# Mutations in a minibinder designed against a Vibrio phage adaptor protein

The starting design was a 66-residue helical minibinder that rested its third and fourth helices against the target, a phage adaptor protein from Vibrio. All structures and binding effects described here were computed, not measured in a laboratory.

Target sequence: MTPLMPTKIVDYATLKQAVLSTTNRGDQEFLDATNIFIQVTESEIYSELRTPANEASLLHEPEKDGGSIVLPDSFLEMREVYRQGLPVDRMTQDEYFLATHGNSNKQGYARIGNKIMFCPALNTEFGSGDNVFYLFWVDWSHSWTTDTDTNPLLLGNPDLYLFGVLSEAFTWLEDEGRASYYLGKFNEKVKSIKKQARNDEQSGSDLKVRGGYS

Starting binder sequence: SELERMLEAMSDEELREAIRELAREVGTEPDFARQMLYIVENAPIPREELKAFVRFLKQALERQRQ

A model of the two together, with the target as the first chain:
Amino acid sequence: MTPLMPTKIVDYATLKQAVLSTTNRGDQEFLDATNIFIQVTESEIYSELRTPANEASLLHEPEKDGGSIVLPDSFLEMREVYRQGLPVDRMTQDEYFLATHGNSNKQGYARIGNKIMFCPALNTEFGSGDNVFYLFWVDWSHSWTTDTDTNPLLLGNPDLYLFGVLSEAFTWLEDEGRASYYLGKFNEKVKSIKKQARNDEQSGSDLKVRGGYS
Amino acid sequence: SELERMLEAMSDEELREAIRELAREVGTEPDFARQMLYIVENAPIPREELKAFVRFLKQALERQRQ
Repeated sequence: MTPLMPTKIVDYATLKQAVLSTTNRGDQEFLDATNIFIQVTESEIYSELRTPANEASLLHEPEKDGGSIVLPDSFLEMREVYRQGLPVDRMTQDEYFLATHGNSNKQGYARIGNKIMFCPALNTEFGSGDNVFYLFWVDWSHSWTTDTDTNPLLLGNPDLYLFGVLSEAFTWLEDEGRASYYLGKFNEKVKSIKKQARNDEQSGSDLKVRGGYS
Repeated sequence: SELERMLEAMSDEELREAIRELAREVGTEPDFARQMLYIVENAPIPREELKAFVRFLKQALERQRQ
């Protein structure tokens, strides 16, 4: 019996239900495969999109949190770093190495593995106030542990997810026509979201979703 | 310190109001102030983080006025 189309896609469970309904499948083999379809779709989404819906921020207090920032697992890309209320420039690893060994006067932050390091080093002394606030883009696929989970990009753009997953599903089913059709719709939606994100930046700031430490 | 004593005496709602006032003074152009406002209005925030936001915003204002 094919599952009914959900009234609304709001989480991974209702996304899967919509996929099963649209493909007219209900068997366990296909349901298990949907995890891969979602995984592949999310990989493409987070390679392409840098939007308010996948932006997060954190405050780092070196006095409590230490002299380096340990990036969260969901970290995708740094957007902005503010140290003591002033923007901080990004350094390459080579620039950071040269500056910390006295071979350069350049200042800023650098990514070294899963950490952000600063030159000059963050002051970890009690009361220093050498705090850092950073904005970054998030890969929400890391928040998926159960199918009742959701994320802001899925909630705001259920059609993006649906089209991408259906493209993968119909590829798996060897239905090239439908796979190509949904890939086209997915790519159109990606372009639309990118255009909307650029328009929002130019017209002023939109509300952003808090994340990265919950 | 005077700041820390003041922060310890403030209720969570007083801390949230201070953040709103300080962010307004910092201005809407800096993205961190808008992000802090968004967080304050839309997420449960531990008291220690509310105090940290106040410290950061006060420092940012001090820098702007220099």

Binder Phe32, Met36, Phe53 and Phe56 covered a largely hydrophobic patch that included target Leu59, Tyr82 and Phe133, while binder Tyr38 lay along target residues 207–209. Salt bridges joined binder Asp31 to target Arg79 and Lys208, binder Glu49 to target Arg210, and binder Arg55 to target Glu61. Each candidate carried mutations in the binder and was compared with the parent sequence, the best design up to that point.

## 1. Loop position 45

After p.Ile45Leu, predicted affinity for the target was lower. Binder Ile45 had made no stable target contact, and the candidate could not be placed confidently. Contacts did not explain the loss, although moving the side-chain branch may have disturbed the loop. The parent sequence was kept.

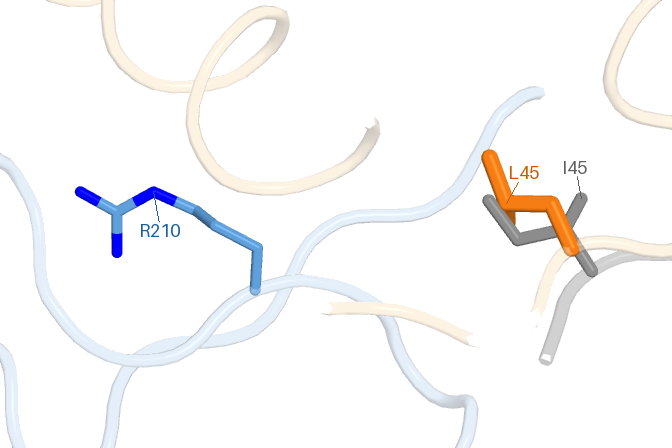
The p.Ile45Leu site near target Arg210, with the old side chain in gray, the new one in orange and target residues in blue. Here and below, any dashes link polar atoms that lie close in one sampled model; the description keeps to bonds found in a majority of the models.

## 2. Helix 4, position 52

The p.Ala52Arg candidate was expected to bind less tightly than the parent sequence and was dropped. Binder Ala52 had only grazed target Leu59 and Glu61. A positive charge might seem suited to the nearby glutamate, but arginine yielded no reliable binding mode, leaving the cause unclear.

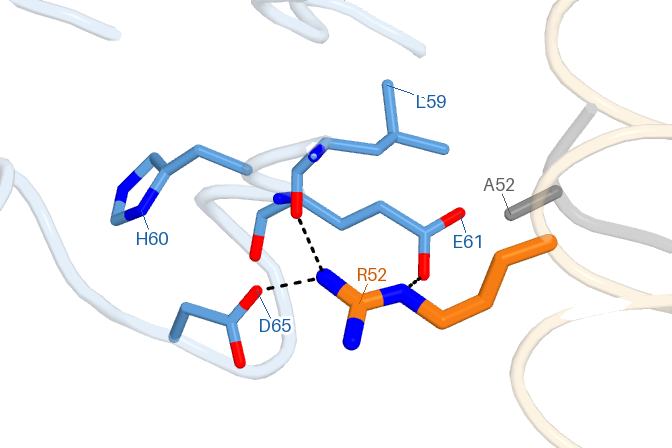
The p.Ala52Arg site with target Leu59, His60, Glu61 and Asp65.

## 3. Positions 34, 38, 39 and 59

According to the structural model, p.Arg34Lys + p.Tyr38Asn + p.Ile39Ala + p.Gln59Arg greatly decreased binding. Binder Arg34, Tyr38 and Gln59 had hydrogen-bonded to the target backbone at Asp206, Lys208 and Gly129, respectively, and binder Ile39 had leaned on target Arg210. The candidate had no dependable placement and was discarded, with no single mutation identifiable as the cause.

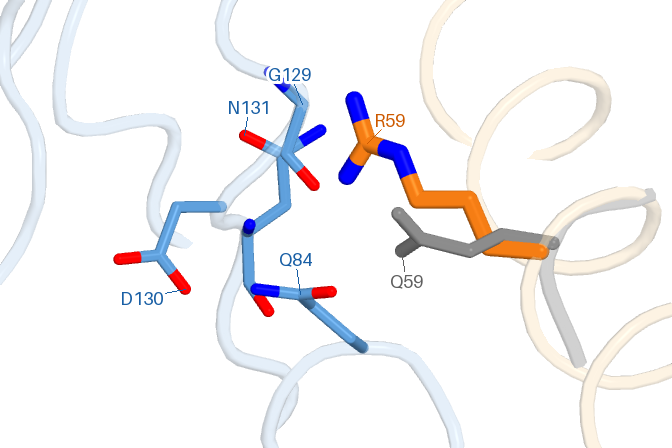
The p.Gln59Arg site, overlaid on the parent pose, with target Gln84, Gly129, Asp130 and Asn131.

## 4. Helix 3, position 32

For p.Phe32Arg, the predicted consequence for complex formation was a large loss. Binder Phe32 had nestled against target Tyr82, Gly85 and Phe133, and no confident complex formed without it. This aromatic patch probably offered little to offset the cost of burying a charge. Phenylalanine was retained.

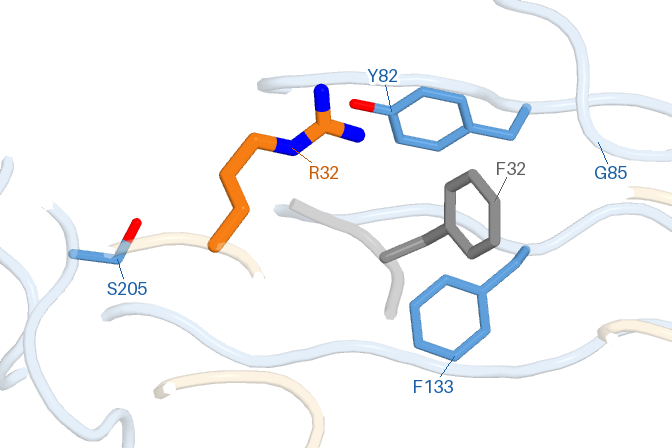
The p.Phe32Arg site, overlaid on the parent pose, with target Tyr82, Gly85 and Phe133.

## 5. Helix 4, position 55

The mutation p.Arg55Glu amounted to a downgrade in predicted binding and was not kept. Binder Arg55 had formed a salt bridge with target Glu61. The candidate's placement was uncertain, but reversing the charge plausibly turned that attraction into repulsion.

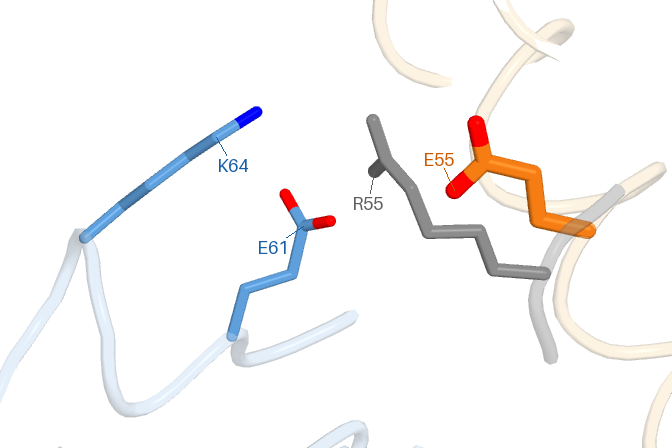
The p.Arg55Glu site with target Glu61 and Lys64.

## 6. Helix 3, position 35

After p.Gln35Glu, predicted affinity was higher, and this candidate became the parent sequence. Binder Gln35 had rested on target Phe133 and Lys208, whereas glutamate lay against target Ser57, Phe133 and Leu135. Binder Tyr38 and Ile39 also lost their packing with target Leu207, Lys208 and Arg210.

The new fit on the target's strands may have helped. However, the carboxylate sat near the like-charged target Glu55, so the contacts explained the gain only partly.

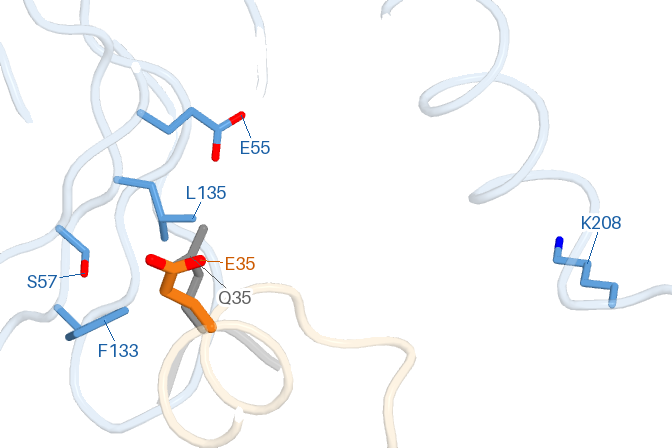
The p.Gln35Glu site with target Glu55, Ser57, Phe133, Leu135 and Lys208.

## 7. Positions 31, 39, 52 and 53

The p.Asp31Pro + p.Ile39Gln + p.Ala52Lys + p.Phe53Tyr candidate was expected to bind more tightly than the parent sequence and replaced it.

The binder shifted on the target. Its Pro31 still touched target Tyr82 but lacked the aspartate's backbone hydrogen bond to that residue and its salt bridge to target Arg79, which now paired with binder Glu35. Where binder Ile39 had merely brushed target Ser57, Gln39 hydrogen-bonded to target Glu55 and lay over Ala56, Ser57 and Leu135.

In helix 4, binder Lys52 reached along target Leu59 and Glu61, bonded to the Leu59 backbone and formed a salt bridge with target Asp65. Binder Tyr53 kept the ring contact with target Leu59, added target Phe133 and hydrogen-bonded to target Ser57. Binder Glu49 also engaged target Leu58 and the Leu59 backbone, while binder Phe56 left target Tyr82 and binder Gln59 left target Gln84 and Gly129. Combining packing with polar bonds probably suited these exposed strands, but the gain belonged to the set as a whole.

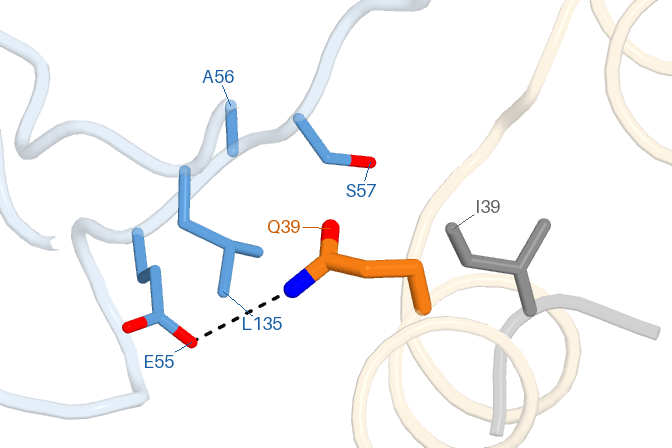
The p.Ile39Gln site with target Glu55, Ala56, Ser57 and Leu135.

## 8. Helix 3, position 38

In the structural model, p.Tyr38Gln sharply decreased binding. Binder Tyr38 had by now settled against target Pro52, a favorable type of ring-on-ring contact. Glutamine found no lasting partner and the binder adopted a different pose, suggesting that the ring had helped fix its orientation. Tyrosine stayed.

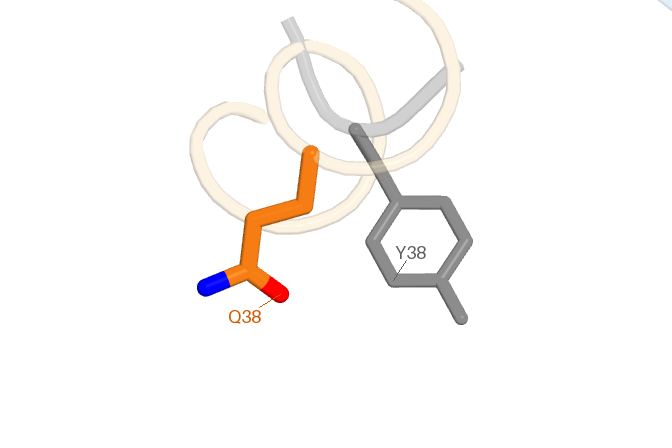
The p.Tyr38Gln site, with the parent binder overlaid on the new pose and no target residue close enough to be drawn.

## 9. Positions 49, 52, 53 and 56

The computed effect of p.Glu49Gln + p.Lys52Ala + p.Tyr53Asn + p.Phe56Asn on complex formation was a large loss. All four original binder residues had contacted target Leu59, and both rings had also covered target Phe133. Removing the rings together with the salt bridge to target Asp65 probably stripped helix 4 of its hold. No reliable complex emerged, and the set was rejected.

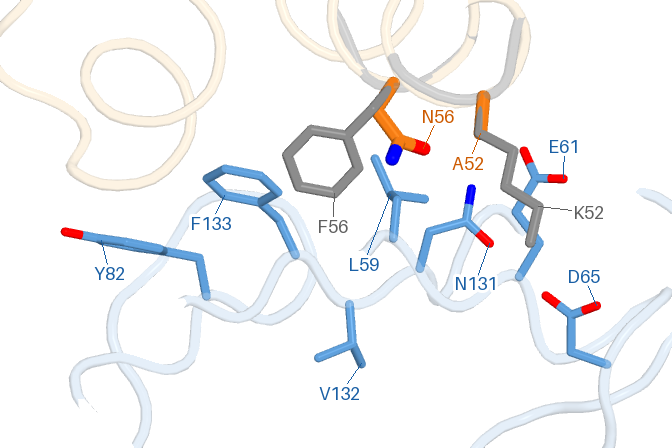
The p.Phe56Asn and p.Lys52Ala sites, overlaid on the parent pose, with target Leu59, Glu61, Asp65, Tyr82 and Phe133.

## 10. Loop position 30

The mutation p.Pro30Arg represented a downgrade in modelled binding and was set aside. Binder Pro30 had scarcely reached target Gly85, and arginine gained a hydrogen bond to that residue's backbone. However, binder Gln39 lost its contacts with target Glu55 and Leu135, and binder Glu35 moved away from target Glu55. The rigid proline may have helped position helix 3.

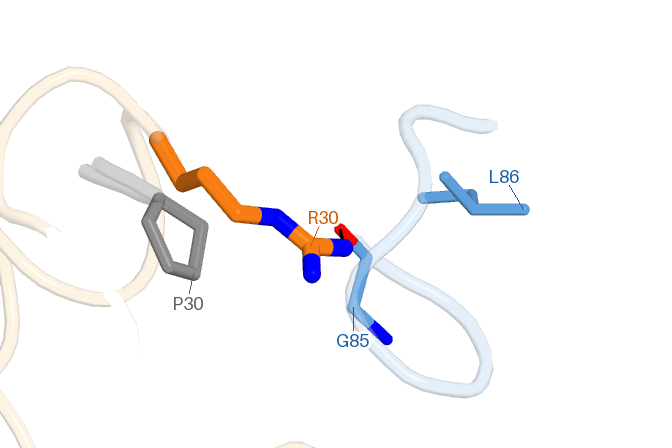
The p.Pro30Arg site with target Gly85 and Leu86.

## 11. Helix 4, position 60

After p.Ala60Ile, predicted affinity was higher, and the mutation was carried forward. Binder Ala60 had no persistent target contact, and isoleucine only skimmed target Gln84 and Gly85. Elsewhere, binder Tyr53 gained a hydrogen bond to the backbone of target Ser57 and binder Arg63 gained one to target Gln84, while binder Phe56 left target Gly85. The benefit may therefore have been indirect, with the larger side chain adjusting how helix 4 sat.

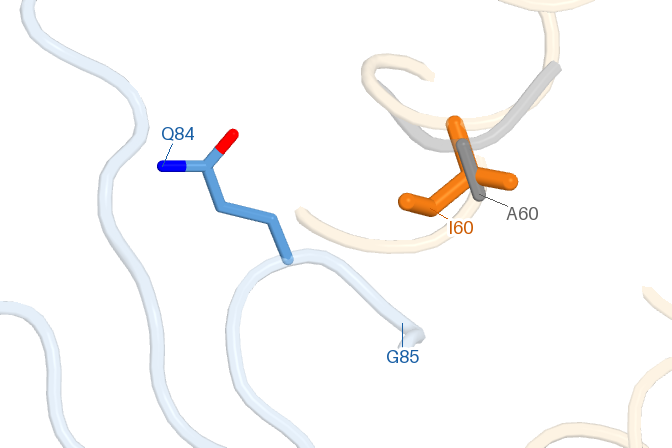
The p.Ala60Ile site with target Gln84 and Gly85.

## 12. Helix 4, position 52

The p.Lys52Ala candidate was expected to bind far less tightly than the parent sequence. Alanine still touched target Leu59 but lost the bond to its backbone, the packing on target Glu61 and the salt bridge to target Asp65. This isolated reversion suggested that lysine's reach and charge mattered in the shifted pose, although arginine had not helped in the starting design. Lysine was retained.

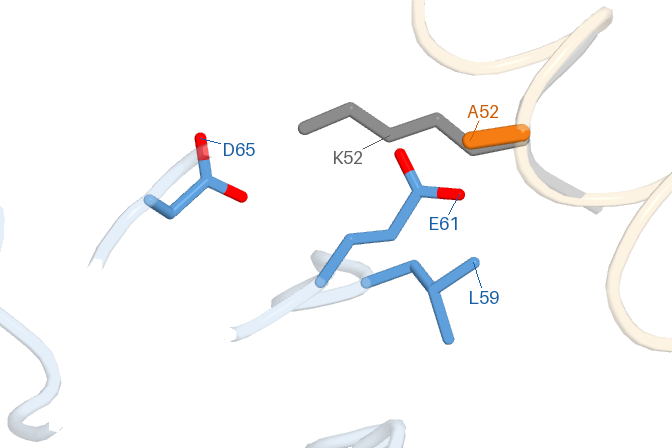
The p.Lys52Ala site with target Leu59, Glu61 and Asp65.

## 13. Helix 4, position 59

According to the structural model, p.Gln59His greatly decreased binding. Binder Gln59 had been hydrogen-bonded to target Asn131, and the candidate could not be positioned with confidence. The stiffer imidazole may have been unable to reproduce the flexible amide's geometry. The parent sequence stood.

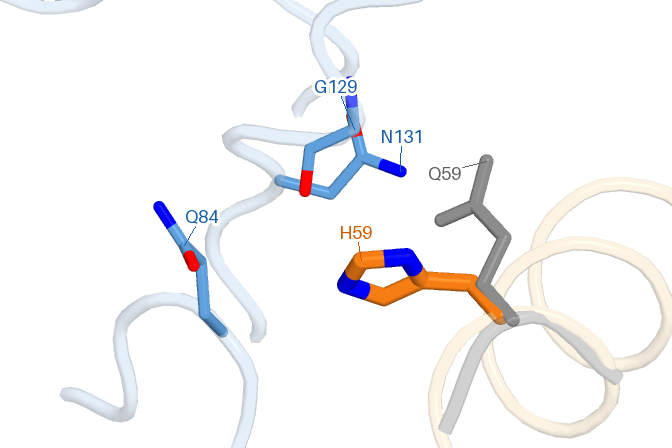
The p.Gln59His site, overlaid on the parent pose, with target Gln84, Gly129 and Asn131.

## 14. Positions 32, 39, 52 and 55

For p.Phe32Ser + p.Gln39Thr + p.Lys52Phe + p.Arg55Asn, the prediction was a large loss in complex formation. The set removed the ring facing target Tyr82, shortened the side chain bonded to target Glu55 and eliminated the charges paired with target Asp65 and Glu61. Any of these could have contributed. The candidate lacked a dependable binding mode and was dropped.

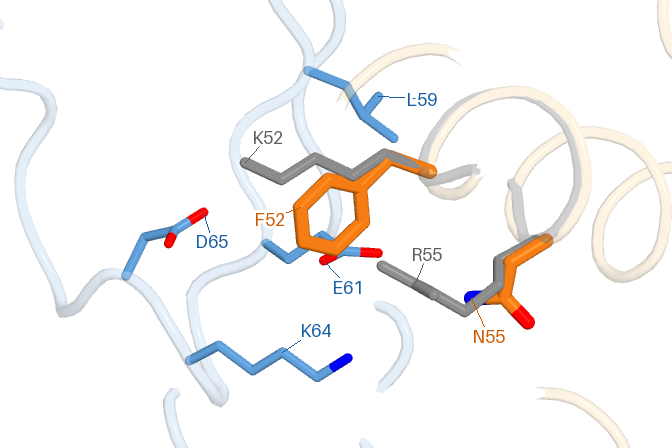
The p.Lys52Phe and p.Arg55Asn sites, overlaid on the parent pose, with target Leu59, Glu61, Lys64 and Asp65.

## 15. Positions 35, 53, 55 and 60

Together, p.Glu35Arg + p.Tyr53Phe + p.Arg55Trp + p.Ile60Leu were a major downgrade in predicted binding and were not adopted. Binder Arg35 exchanged the salt bridge with target Arg79 for one with target Glu80 and also reached target Tyr82 and the Arg210 backbone. Binder Phe53 kept its packing but could not hydrogen-bond to target Ser57, which bonded to binder Gln39 instead.

Binder Trp55 lost the salt bridge to target Glu61, and Leu60 only brushed target Gln84. Binder Lys52 and Gln59 also lost their polar bonds. The losses along helix 4 apparently outweighed the additions on helix 3.

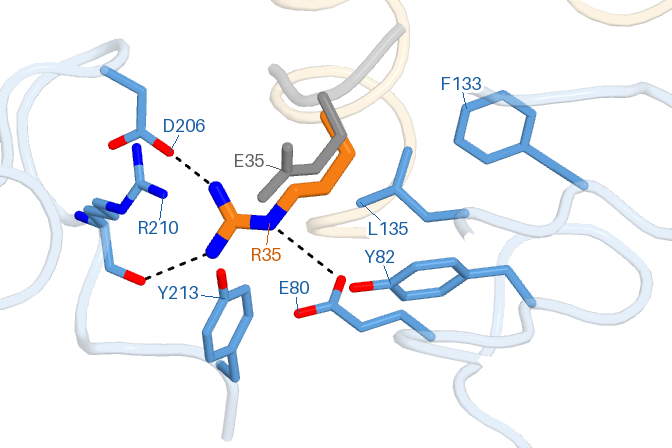
The p.Glu35Arg site with target Glu80, Tyr82, Leu135 and Arg210.

## 16. Positions 4, 31, 56 and 63

After p.Glu4Asp + p.Pro31Ala + p.Phe56Met + p.Arg63Ile, predicted affinity was much lower. Binder position 4 remained marginal to target Lys64, and Ala31 still met target Tyr82. Binder Met56 kept target Leu59 and Gln84 but traded Asn131 for Phe133. Binder Ile63 lost arginine's hydrogen bonds to target Gln84, and binder Tyr53 lost its bond to the target Ser57 backbone. Weaker polar anchoring was a plausible cause, though no mutation was isolated. The parent sequence was kept.

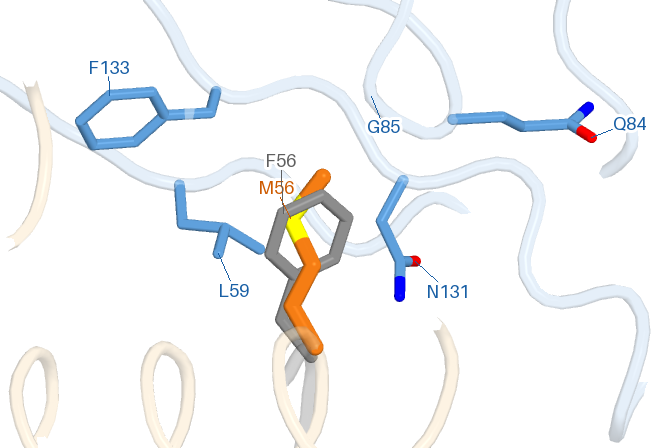
The p.Phe56Met site with target Leu59, Gln84, Asn131 and Phe133.

## 17. Positions 31, 35, 49 and 53

The p.Pro31Ile + p.Glu35Asp + p.Glu49Val + p.Tyr53Glu candidate was expected to bind far less tightly than the parent sequence and was discarded. The original binder residues had engaged target Tyr82, Arg79, Leu58 and Ser57, respectively. With no trustworthy pose, the explanation remained tentative: aspartate may have fallen short of target Arg79, and glutamate put a charge where a ring had covered target Leu59 and Phe133.

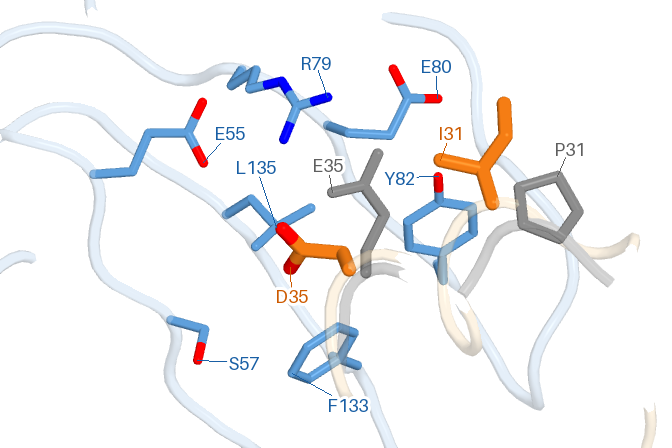
The p.Glu35Asp and p.Pro31Ile sites, overlaid on the parent pose, with target Glu55, Arg79, Tyr82 and Leu135.

## Final design and target preferences

The best design was candidate 11, carrying p.Asp31Pro + p.Gln35Glu + p.Ile39Gln + p.Ala52Lys + p.Phe53Tyr + p.Ala60Ile. It had a confidently modelled interface and was predicted to bind far better than the starting design.

Final binder sequence: SELERMLEAMSDEELREAIRELAREVGTEPPFAREMLYQVENAPIPREELKKYVRFLKQILERQRQ

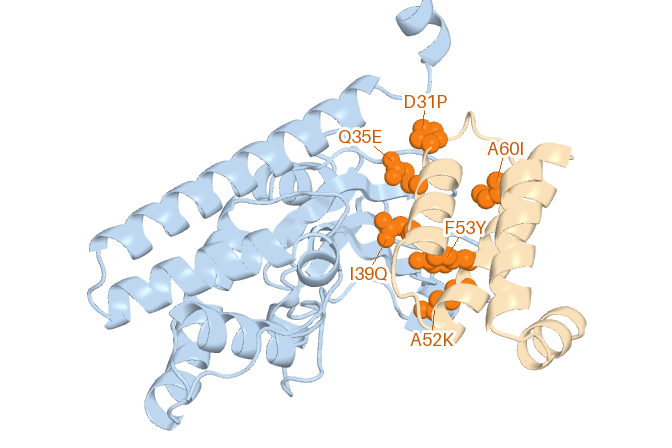
The final complex, with the target in pale blue, the binder in pale orange and side chains differing from the start as orange spheres.

The predictions favored a hydrophobic center, with binder Phe32, Met36, Tyr53 and Phe56 covering target Tyr82, Phe133 and Leu59, and an aromatic residue at binder position 38 against target Pro52. Around it, they favored long polar side chains: binder Glu35 facing target Arg79, Lys52 and Arg55 facing target Asp65 and Glu61, and Gln59 facing target Asn131. Isoleucine was preferred to alanine at binder position 60.

Binder Gln39, Glu49, Tyr53 and Arg63 supplied hydrogen bonds to target Glu55, Leu59, Ser57 and Gln84, respectively, but were never varied alone. Neither were Pro31 and Phe56, and Met36 went untested.

The predictions disfavored replacing the interface rings with polar or charged groups, trimming binder Lys52, reversing the charge at position 55 and placing histidine at 59. They also favored leaving binder loop residues Pro30 and Ile45 unchanged, even though these made little or no contact with the target.